Engineer: The target is a STAS domain-containing protein from Rufibacter.

Target sequence: MMQKIITEKIGGKVIIVLQGDVDASDMRLSRRLTSPQSRSLEFNIWIDCSAVECIKTHGLCHFVNQLLLLKGANVSVMLLGLAEHQQRLLQLLHLDPLFTIVPDFEEAYQLVQAS

Starting binder sequence: SKFSSEELFYIILVLKMMARAFRKGDKKKMKKPGKILEGLLSGDEKTRKDYLKHLEDEENIKKLMKEFGITPEEYEEAKKFVKSLENQ

Structure prediction before any mutation:
């Protein structure tokens, strides 16, 4: 599924929601992050990991690679509905502490509202 | 996915090298595993097989693991992870 990018304002923050096949190099994403109007705002990226696609060999490795690219850009990244295999791979790689992991959008909303 | 368990195992080892370099903040050290990963995930079958053959050489993989600080225990962890995917 092609990457879907949704921008919302929640709790005084700009949230960029990524759905589908995550692509950190997507020009639509970089344009949002480098916009002059967005430079005074705190950005949070939410990745919807609840997609139906099972963790498959290439999808799992591509997923991790995209996460590293996003984290290397020094933006806050939240992972929503992460599948068990994705969690285990992040733990195996010792990358899980770099992300905020929540089960769904409701918990993501609550975290943003409480901050 | 079309990857065999053996291919996946080496992909995961290279990801561990890349992730370790990333966690240490060493961008230069990410380049080598990054290039290997591109080769292993290439759409070109010959390219994938050439990279896999290089990594399957015991001397080559041991040298690479030493370079990136990947322990024999981590090597076994990657094997177990790949096996766990086969049981689902």
């Amino acid at each position: 599924m092609m990457q879907k990018i949704i921008t919302e304002k929640i709790g005084g923050k700009v949230i960029i929601v990524l759905q589908g096949d995550v692509d950190a190099s997507d020009m639509r994403l970089s344009r949002r992050l480098t916009s002059p109007q967005s430079r005074s705002l705190e950005f949070n990226i939410w990745i919807d990991c609840s997609a139906v696609e099972c963790i498959k060999t290439h999808g799992l490795c591509h997923f991790v690679n995209q996460l590293l690219l996003l984290k290397g850009a020094n933006v806050s990244v939240m992972l929503l509905g992460l599948a068990e295999h994705q969690q285990r791979l992040l733990q195996l790689l010792h990358l899980d502490p770099l992300f905020t992991i929540v089960p769904d959008f409701e918990e993501a909303y609550q975290l943003v509202q409480a901050s | 996915s079309k990857f065999s368990s053996e291919e996946l195992f080496y992909i995961i080892l290279v990801l561990k090298m890349m992730a370790r370099a990333f966690r240490k903040g060493d961008k230069k050290k990410m380049k080598k595993p990054g290039k290997i990963l591109e080769g292993l995930l290439s759409g070109d079958e010959k390219t994938r097989k050439d990279y896999l053959k290089h990594l399957e050489d015991e001397e080559n993989i041991k040298k690479l693991m030493k370079e990136f600080g990947i322990t024999p225990e981590e090597y076994e962890e990657a094997k177990k992870f790949v096996k766990s995917l086969e049981n689902q």

Analyst: Every structure and outcome here is a computed prediction, not a laboratory measurement.

Engineer: How do you rate Lys16Tyr with Ala78Val as a change to the starting binder?

Analyst: Beneficial, most likely, so this design becomes the reference, the best so far. In binder helix 1, Lys16 hydrogen-bonds to the backbone of target Leu92 and touches Leu93. Tyr16 gives up that bond and lies against both leucines, which may suit an aromatic ring. Position 78 only grazes target Leu92 either way, but the mutations share the credit.

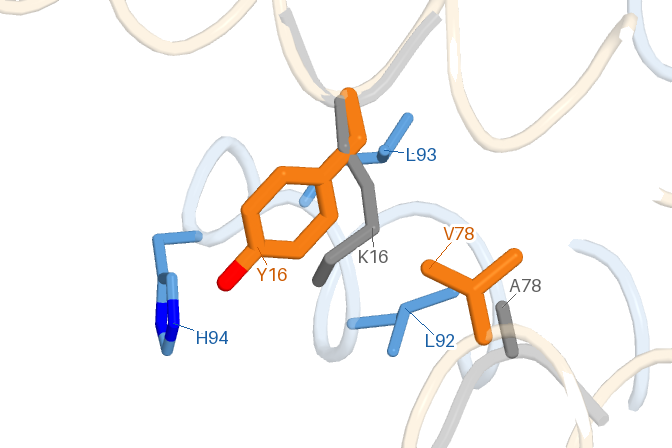
Lys16Tyr and Ala78Val near target Leu92, Leu93 and His94, with old side chains gray, new ones orange and target residues blue. Here and below, any dashes link polar atoms that lie close in one sampled model; the description keeps to bonds found in a majority of the models.

Engineer: Does Phe22Arg with Gln88Asn gain affinity?

Analyst: No, predicted affinity falls, and the reference stands. Binder Phe22 covers target Leu68, Lys71, Gly72 and Leu98. Arginine bonds to the Lys71 backbone but leaves Gly72 and Leu98, probably a poor trade in a greasy spot. Asn88 also loses a faint touch on target Arg88.

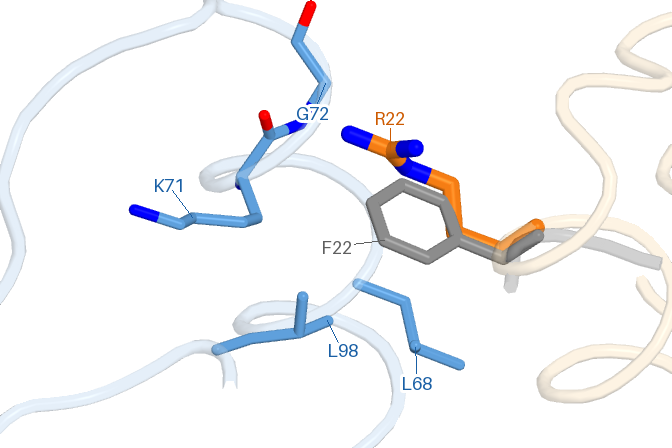
Phe22Arg beside target Leu68, Lys71, Gly72 and Leu98.

Engineer: What do Leu8Ser and Met30Tyr do to binding?

Analyst: They strengthen predicted binding, and both enter the reference. Ser8 keeps leucine's contact with target Thr57 and adds a hydrogen bond. Binder Ile11 and Ile12 now reach Thr57 too, perhaps because serine leaves room, and binder Leu85 meets target Leu60. Tyr30 brushes target Leu69, where methionine had no lasting contact, so either mutation could contribute.

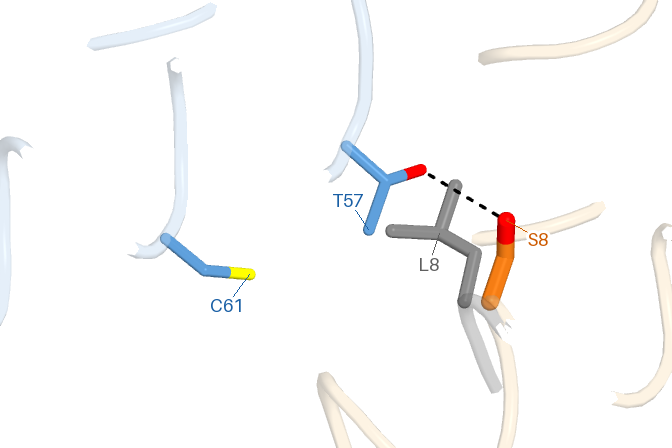
Leu8Ser beside target Thr57 and Cys61.

Engineer: What is the expected outcome of Glu56Arg with Ser84Asp?

Analyst: Probably unchanged binding, so neither is kept. Binder position 56 stays off the interface. Aspartate might seem a natural partner for target Arg88, but it only skims that residue, losing the hydrogen bond from Ser84. Binder Glu77 settles against target Leu92, possibly compensating.

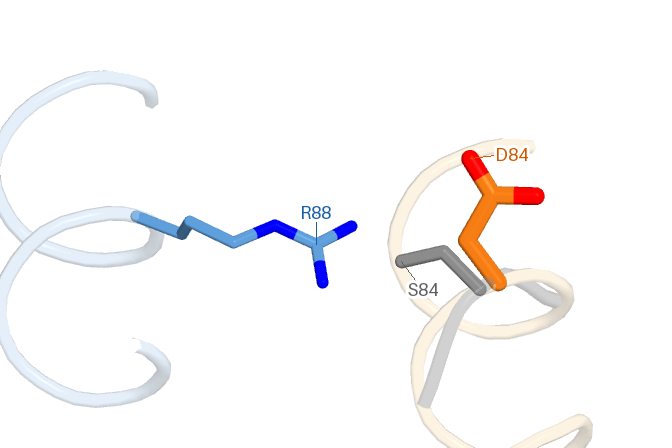
Ser84Asp beside target Arg88.

Engineer: Is Lys2Asn with Leu41Met predicted to improve on the reference?

Analyst: No, it is roughly equal, and the reference stays. Asn2 gains a hydrogen bond to target Lys56, and Met41 in helix 2 extends from target His58 to Cys61 and His62. Binder Leu37 loses target Asn65, however, and the added contacts bring no clear gain.

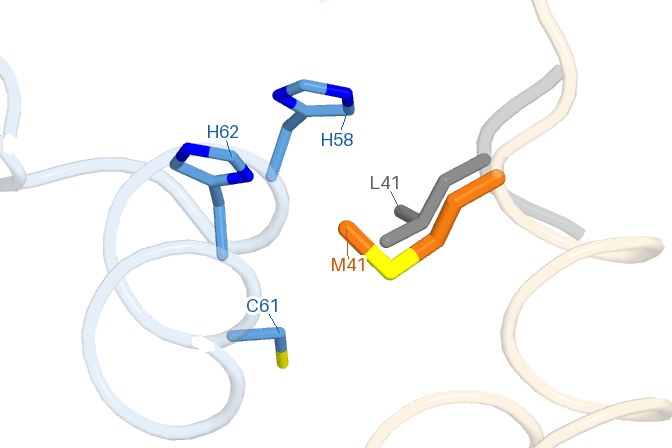
Leu41Met beside target His58, Cys61 and His62.

Engineer: How does the design with Phe3Gly, Leu15Phe and Arg23Tyr stack up?

Analyst: Far behind the reference in predicted binding. Gly3 loses phenylalanine's contact with target His58. Arg23 bonds to the backbone of target Leu93 and rests along His94 and Leu95, whereas tyrosine just grazes His94. Phe15 keeps target Cys61, Val64 and Leu93 and adds Asn65 and Leu68, though its bulk could crowd the interface. The blame can't be divided.

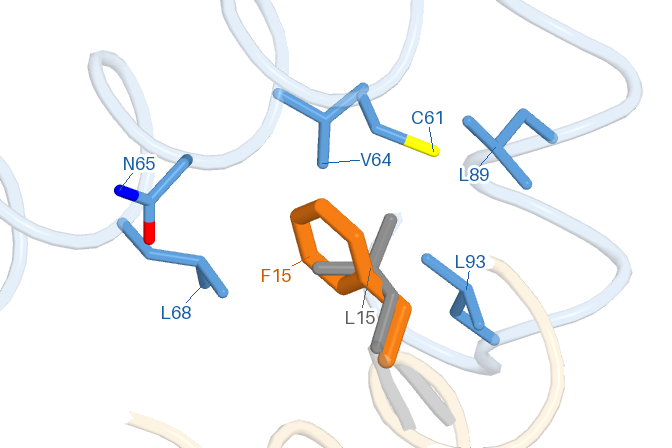
Leu15Phe among target Cys61, Val64, Asn65, Leu68 and Leu93.

Engineer: How would you rate Arg23Leu with Leu41Met?

Analyst: Neutral, most likely, and not carried forward. Leu23 lacks the bond to target Leu93 but stays against His94 and Leu95 and adds Leu98, so hydrophobic contact may substitute for it. Met41 again picks up target Cys61 while binder Leu37 loses Asn65.

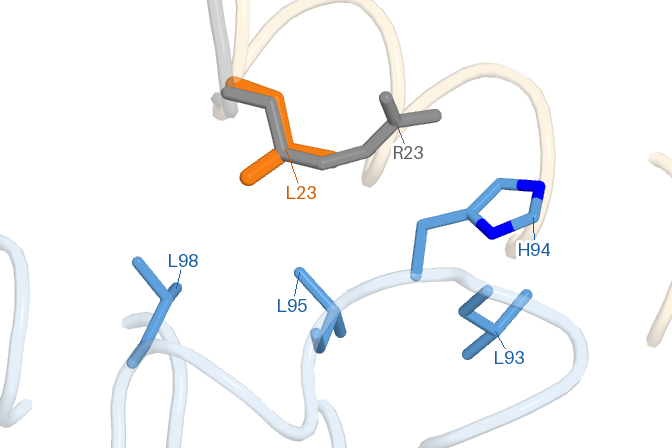
Arg23Leu beside target Leu93, His94, Leu95 and Leu98.

Engineer: Do Tyr16Val, Ala19Val and Lys27Arg together raise affinity?

Analyst: No, they reduce predicted affinity and are dropped. Val16 still touches target Leu92 and Leu93, Val19 still touches Leu93 and Leu95, and position 27 remains off the interface. The losses lie nearby: binder Phe22 leaves target Gly72 and Leu98, and binder Ile11 leaves Cys61. Branched valines, particularly in place of a small alanine, may shift how helix 1 sits.

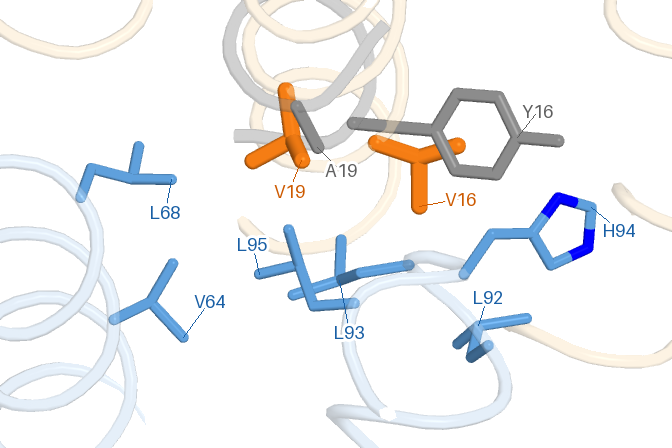
Ala19Val and Tyr16Val near target Leu92, Leu93 and Leu95.

Engineer: What happens to binding with Tyr16Arg, Tyr30Leu and Leu37Lys?

Analyst: It weakens in the prediction, so the reference holds. Arg16 trades the ring's contact with target Leu92 for a backbone hydrogen bond, Lys37 adds a bond to target Asn65, and Leu30 loses the light touch on target Leu69. Meanwhile binder Ile11 and Ile12 leave target Thr57, and binder Leu15 leaves Cys61. The new bonds apparently don't repay the loosened helix 1.

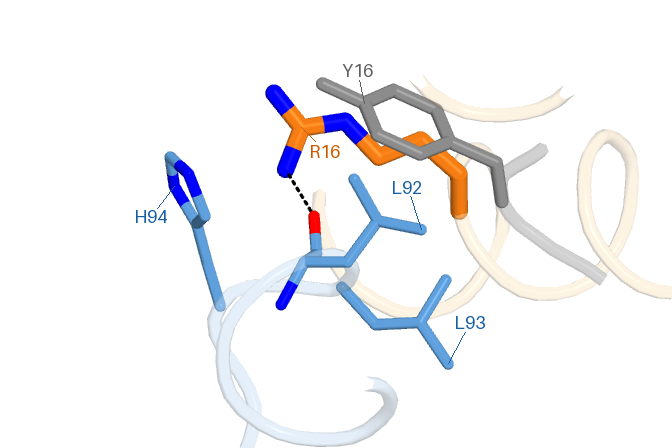
Tyr16Arg beside target Leu92, Leu93 and His94.

Engineer: What should we expect from Phe3Trp with Ala19Asn?

Analyst: Probably much poorer binding, and both are discarded. The binder can't be placed reliably, so there are no new contacts to interpret. In the reference, Phe3 touches target His58 and Ala19 nestles against target Leu93 and Leu95. A larger, polar asparagine plausibly fits badly there, though tryptophan could also be responsible.

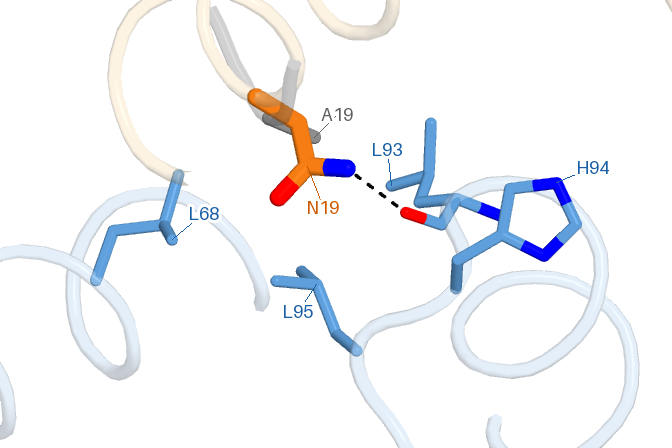
Ala19Asn near target Leu68, Leu93 and Leu95.

Engineer: Is Arg23Thr with Phe81Trp a predicted improvement?

Analyst: No, a step backward, leaving the reference as it is. Short Thr23 loses the backbone bond and only skims target Leu93, His94 and Leu95. In helix 5, Trp81 keeps target Leu89 and Leu92 but loses Arg88. Binder Ser84 also loses its bond to Arg88, and binder Leu85 leaves target Leu60. Either mutation could explain the drop.

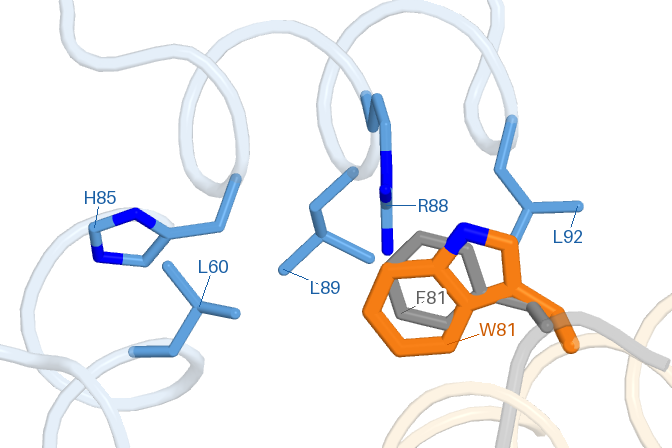
Phe81Trp near target Arg88, Leu89 and Leu92.

Engineer: Where do Phe22Val, Arg23Glu and Glu77Asp leave us against the reference?

Analyst: Far behind it in predicted binding. Val22 retains only target Leu68 from the ring's patch, and Glu23 has no lasting hold on the target. Position 77 grazes target Leu92 before and after, so the lost grip at 22 and 23 is the likelier cause.

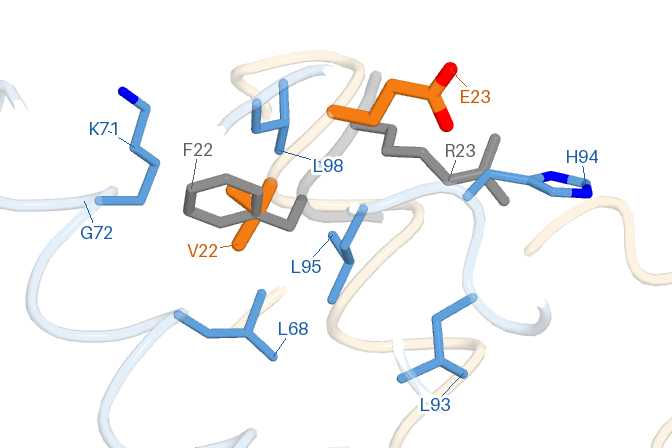
Phe22Val and Arg23Glu near target Leu68, Lys71, His94, Leu95 and Leu98.

Engineer: What is your rating of Phe3Leu with Phe81Val?

Analyst: Very harmful, most likely, so neither stays. Leu3 keeps target His58 and adds Thr57, although binder Ile11 loses Thr57. Val81 reaches only target Leu92, giving up Arg88 and Leu89. That points to valine being too small, without clearing Leu3.

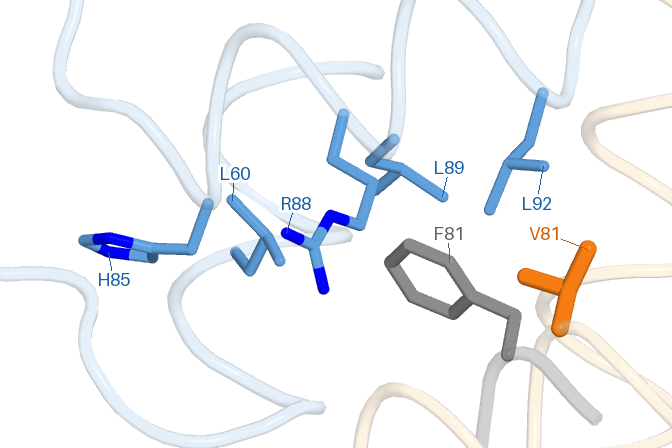
Phe81Val near target Arg88, Leu89 and Leu92.

Engineer: Is there an affinity gain from Met18Lys, Lys31Glu and Asp50Lys?

Analyst: Yes, predicted affinity improves, and this becomes the reference. Met18 only brushes target Asn65 and Leu68. Lysine hydrogen-bonds to Asn65 and lays its carbon chain against Leu68, suiting both the polar and the greasy neighbor. Positions 31 and 50 stay off the interface, so Lys18 is the likeliest contributor, though their charge swaps could act indirectly.

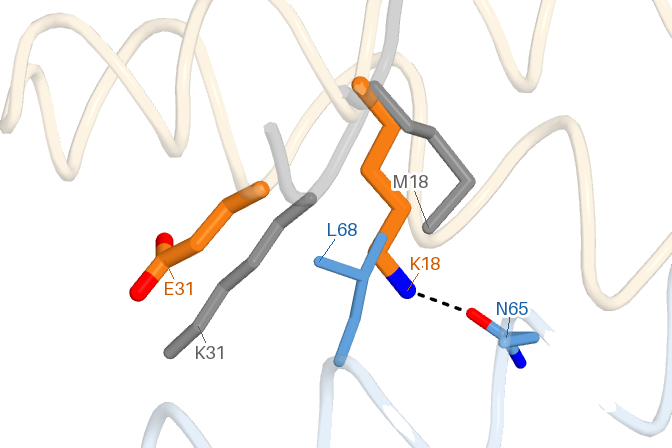
Met18Lys and Lys31Glu with target Asn65 and Leu68.

Engineer: What effect do Arg23Lys and Leu85Asn have on binding?

Analyst: Nothing notable; predicted binding holds steady, and neither is adopted. Lys23 preserves arginine's contacts and bonds to the backbone of both target Leu93 and His94. Asn85 leaves target Leu60 and merely grazes Arg88, while binder Ser8 loses its bond to target Thr57. Gains and losses may cancel.

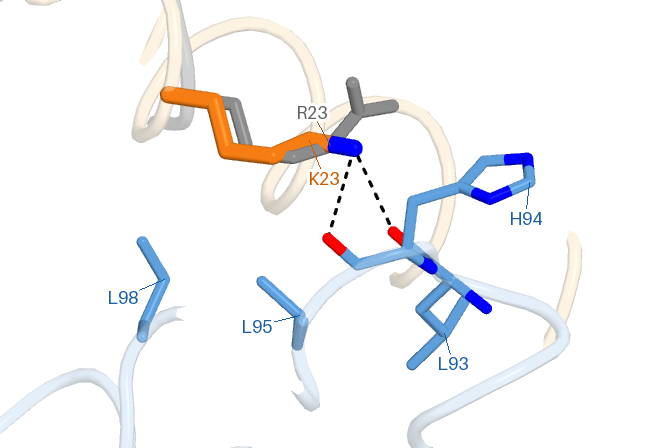
Arg23Lys beside target Leu93, His94 and Leu95.

Engineer: What outcome is expected for Phe22Tyr, Phe81Ile and Gln88Lys?

Analyst: Probably diminished binding, so the reference remains. Tyr22 keeps most of the ring's contacts, losing target Gly72 but bonding to the Lys71 backbone. Ile81, like valine, holds only target Leu92, making it the main suspect. Position 88 is off the interface, and helix 1 loosens at binder Ser8, Tyr16 and Ala19.

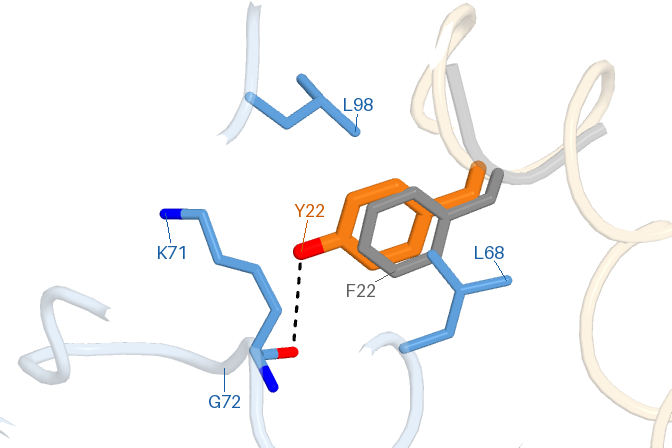
Phe22Tyr beside target Leu68, Lys71, Gly72 and Leu98.

Engineer: Is Ile12Met with Leu41Gln predicted to beat the reference?

Analyst: No, it comes out about equal and isn't kept. Met12 retains target Thr57 and exchanges Cys61 for Leu60 and Leu89. Gln41 bonds to target His58, as the Leu41 backbone does, but loses leucine's snug contact with His58 and His62. These look like even trades.

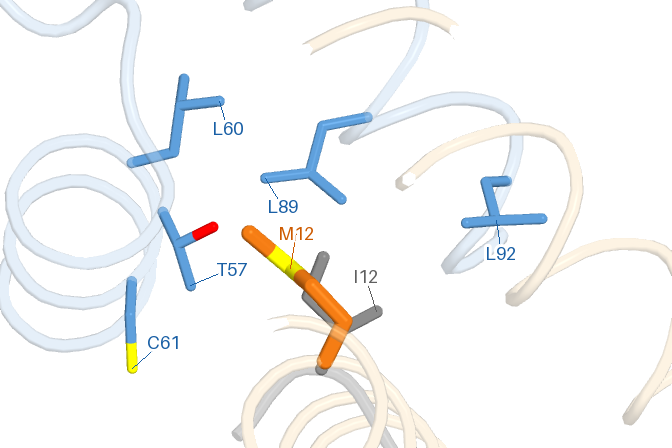
Ile12Met among target Thr57, Leu60, Cys61 and Leu89.

Engineer: How does Leu41Met with Phe81Trp compare with the reference?

Analyst: Roughly level in predicted binding, so the reference is unchanged. Met41 stays on target His58, losing the backbone bond and swapping His62 for Cys61. Trp81 this time keeps target Arg88, Leu89 and Leu92. Tryptophan therefore seems tolerable, hinting that Arg23Thr drove the earlier drop, although the reference has since changed.

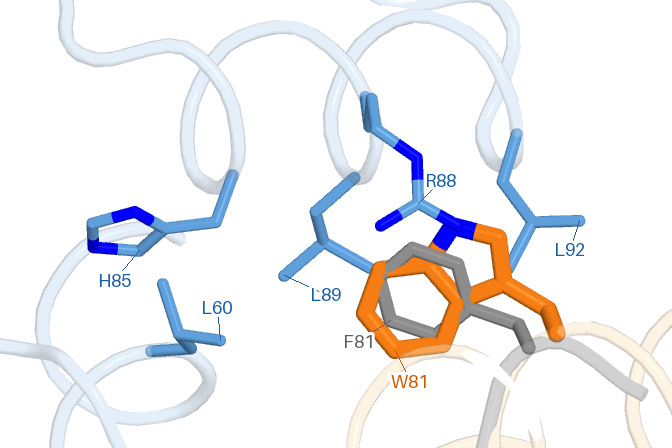
Phe81Trp near target Arg88, Leu89 and Leu92.

Engineer: Which design is best overall?

Analyst: The one carrying Leu8Ser, Lys16Tyr, Met18Lys, Met30Tyr, Lys31Glu, Asp50Lys and Ala78Val. It is predicted to bind far better than the starting binder, with a confidently modelled interface.

Final binder sequence: SKFSSEESFYIILVLYMKARAFRKGDKKKYEKPGKILEGLLSGDEKTRKKYLKHLEDEENIKKLMKEFGITPEEYEEVKKFVKSLENQ

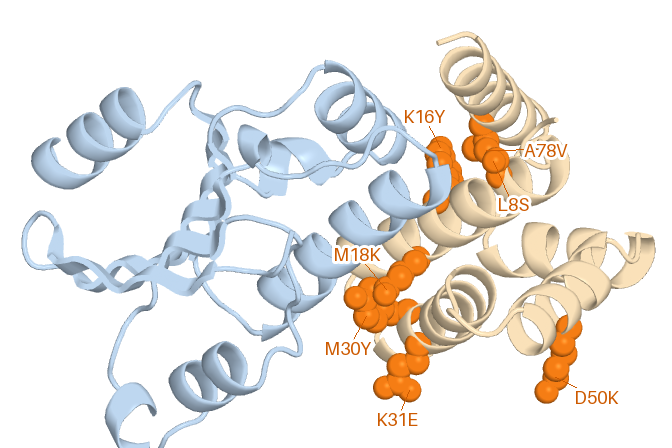
The final complex, with the target pale blue, the binder pale orange and side chains that differ from the start as orange spheres.

Engineer: What does this target want from a binder?

Analyst: The predictions favor close hydrophobic cover of its leucine-rich surface, with hydrogen bonds at polar neighbors, though grouped mutations make each position's role an inference. Binder helix 1 carries most of the interface: Ile11, Ile12 and Leu15 around target Cys61, Tyr16 over Leu92 and Leu93, a small Ala19 against Leu93 and Leu95, and Phe22 across Leu68 and Leu98. Binder Ser8 and Lys18 bond to target Thr57 and Asn65. Position 23 suits arginine, lysine or leucine lying along target His94 and Leu95. Helix 5 needs a large aromatic at 81 to span target Arg88, Leu89 and Leu92, while binder 12, 41, 84 and 85 appear more forgiving.

The predictions argue against shrinking 22 or 81, enlarging 19, putting threonine, glutamate or tyrosine at 23, and trading ring contact at 16 or 22 for a hydrogen bond. Binder Phe3 also merits caution, since every design replacing it fares far worse, though always alongside other mutations.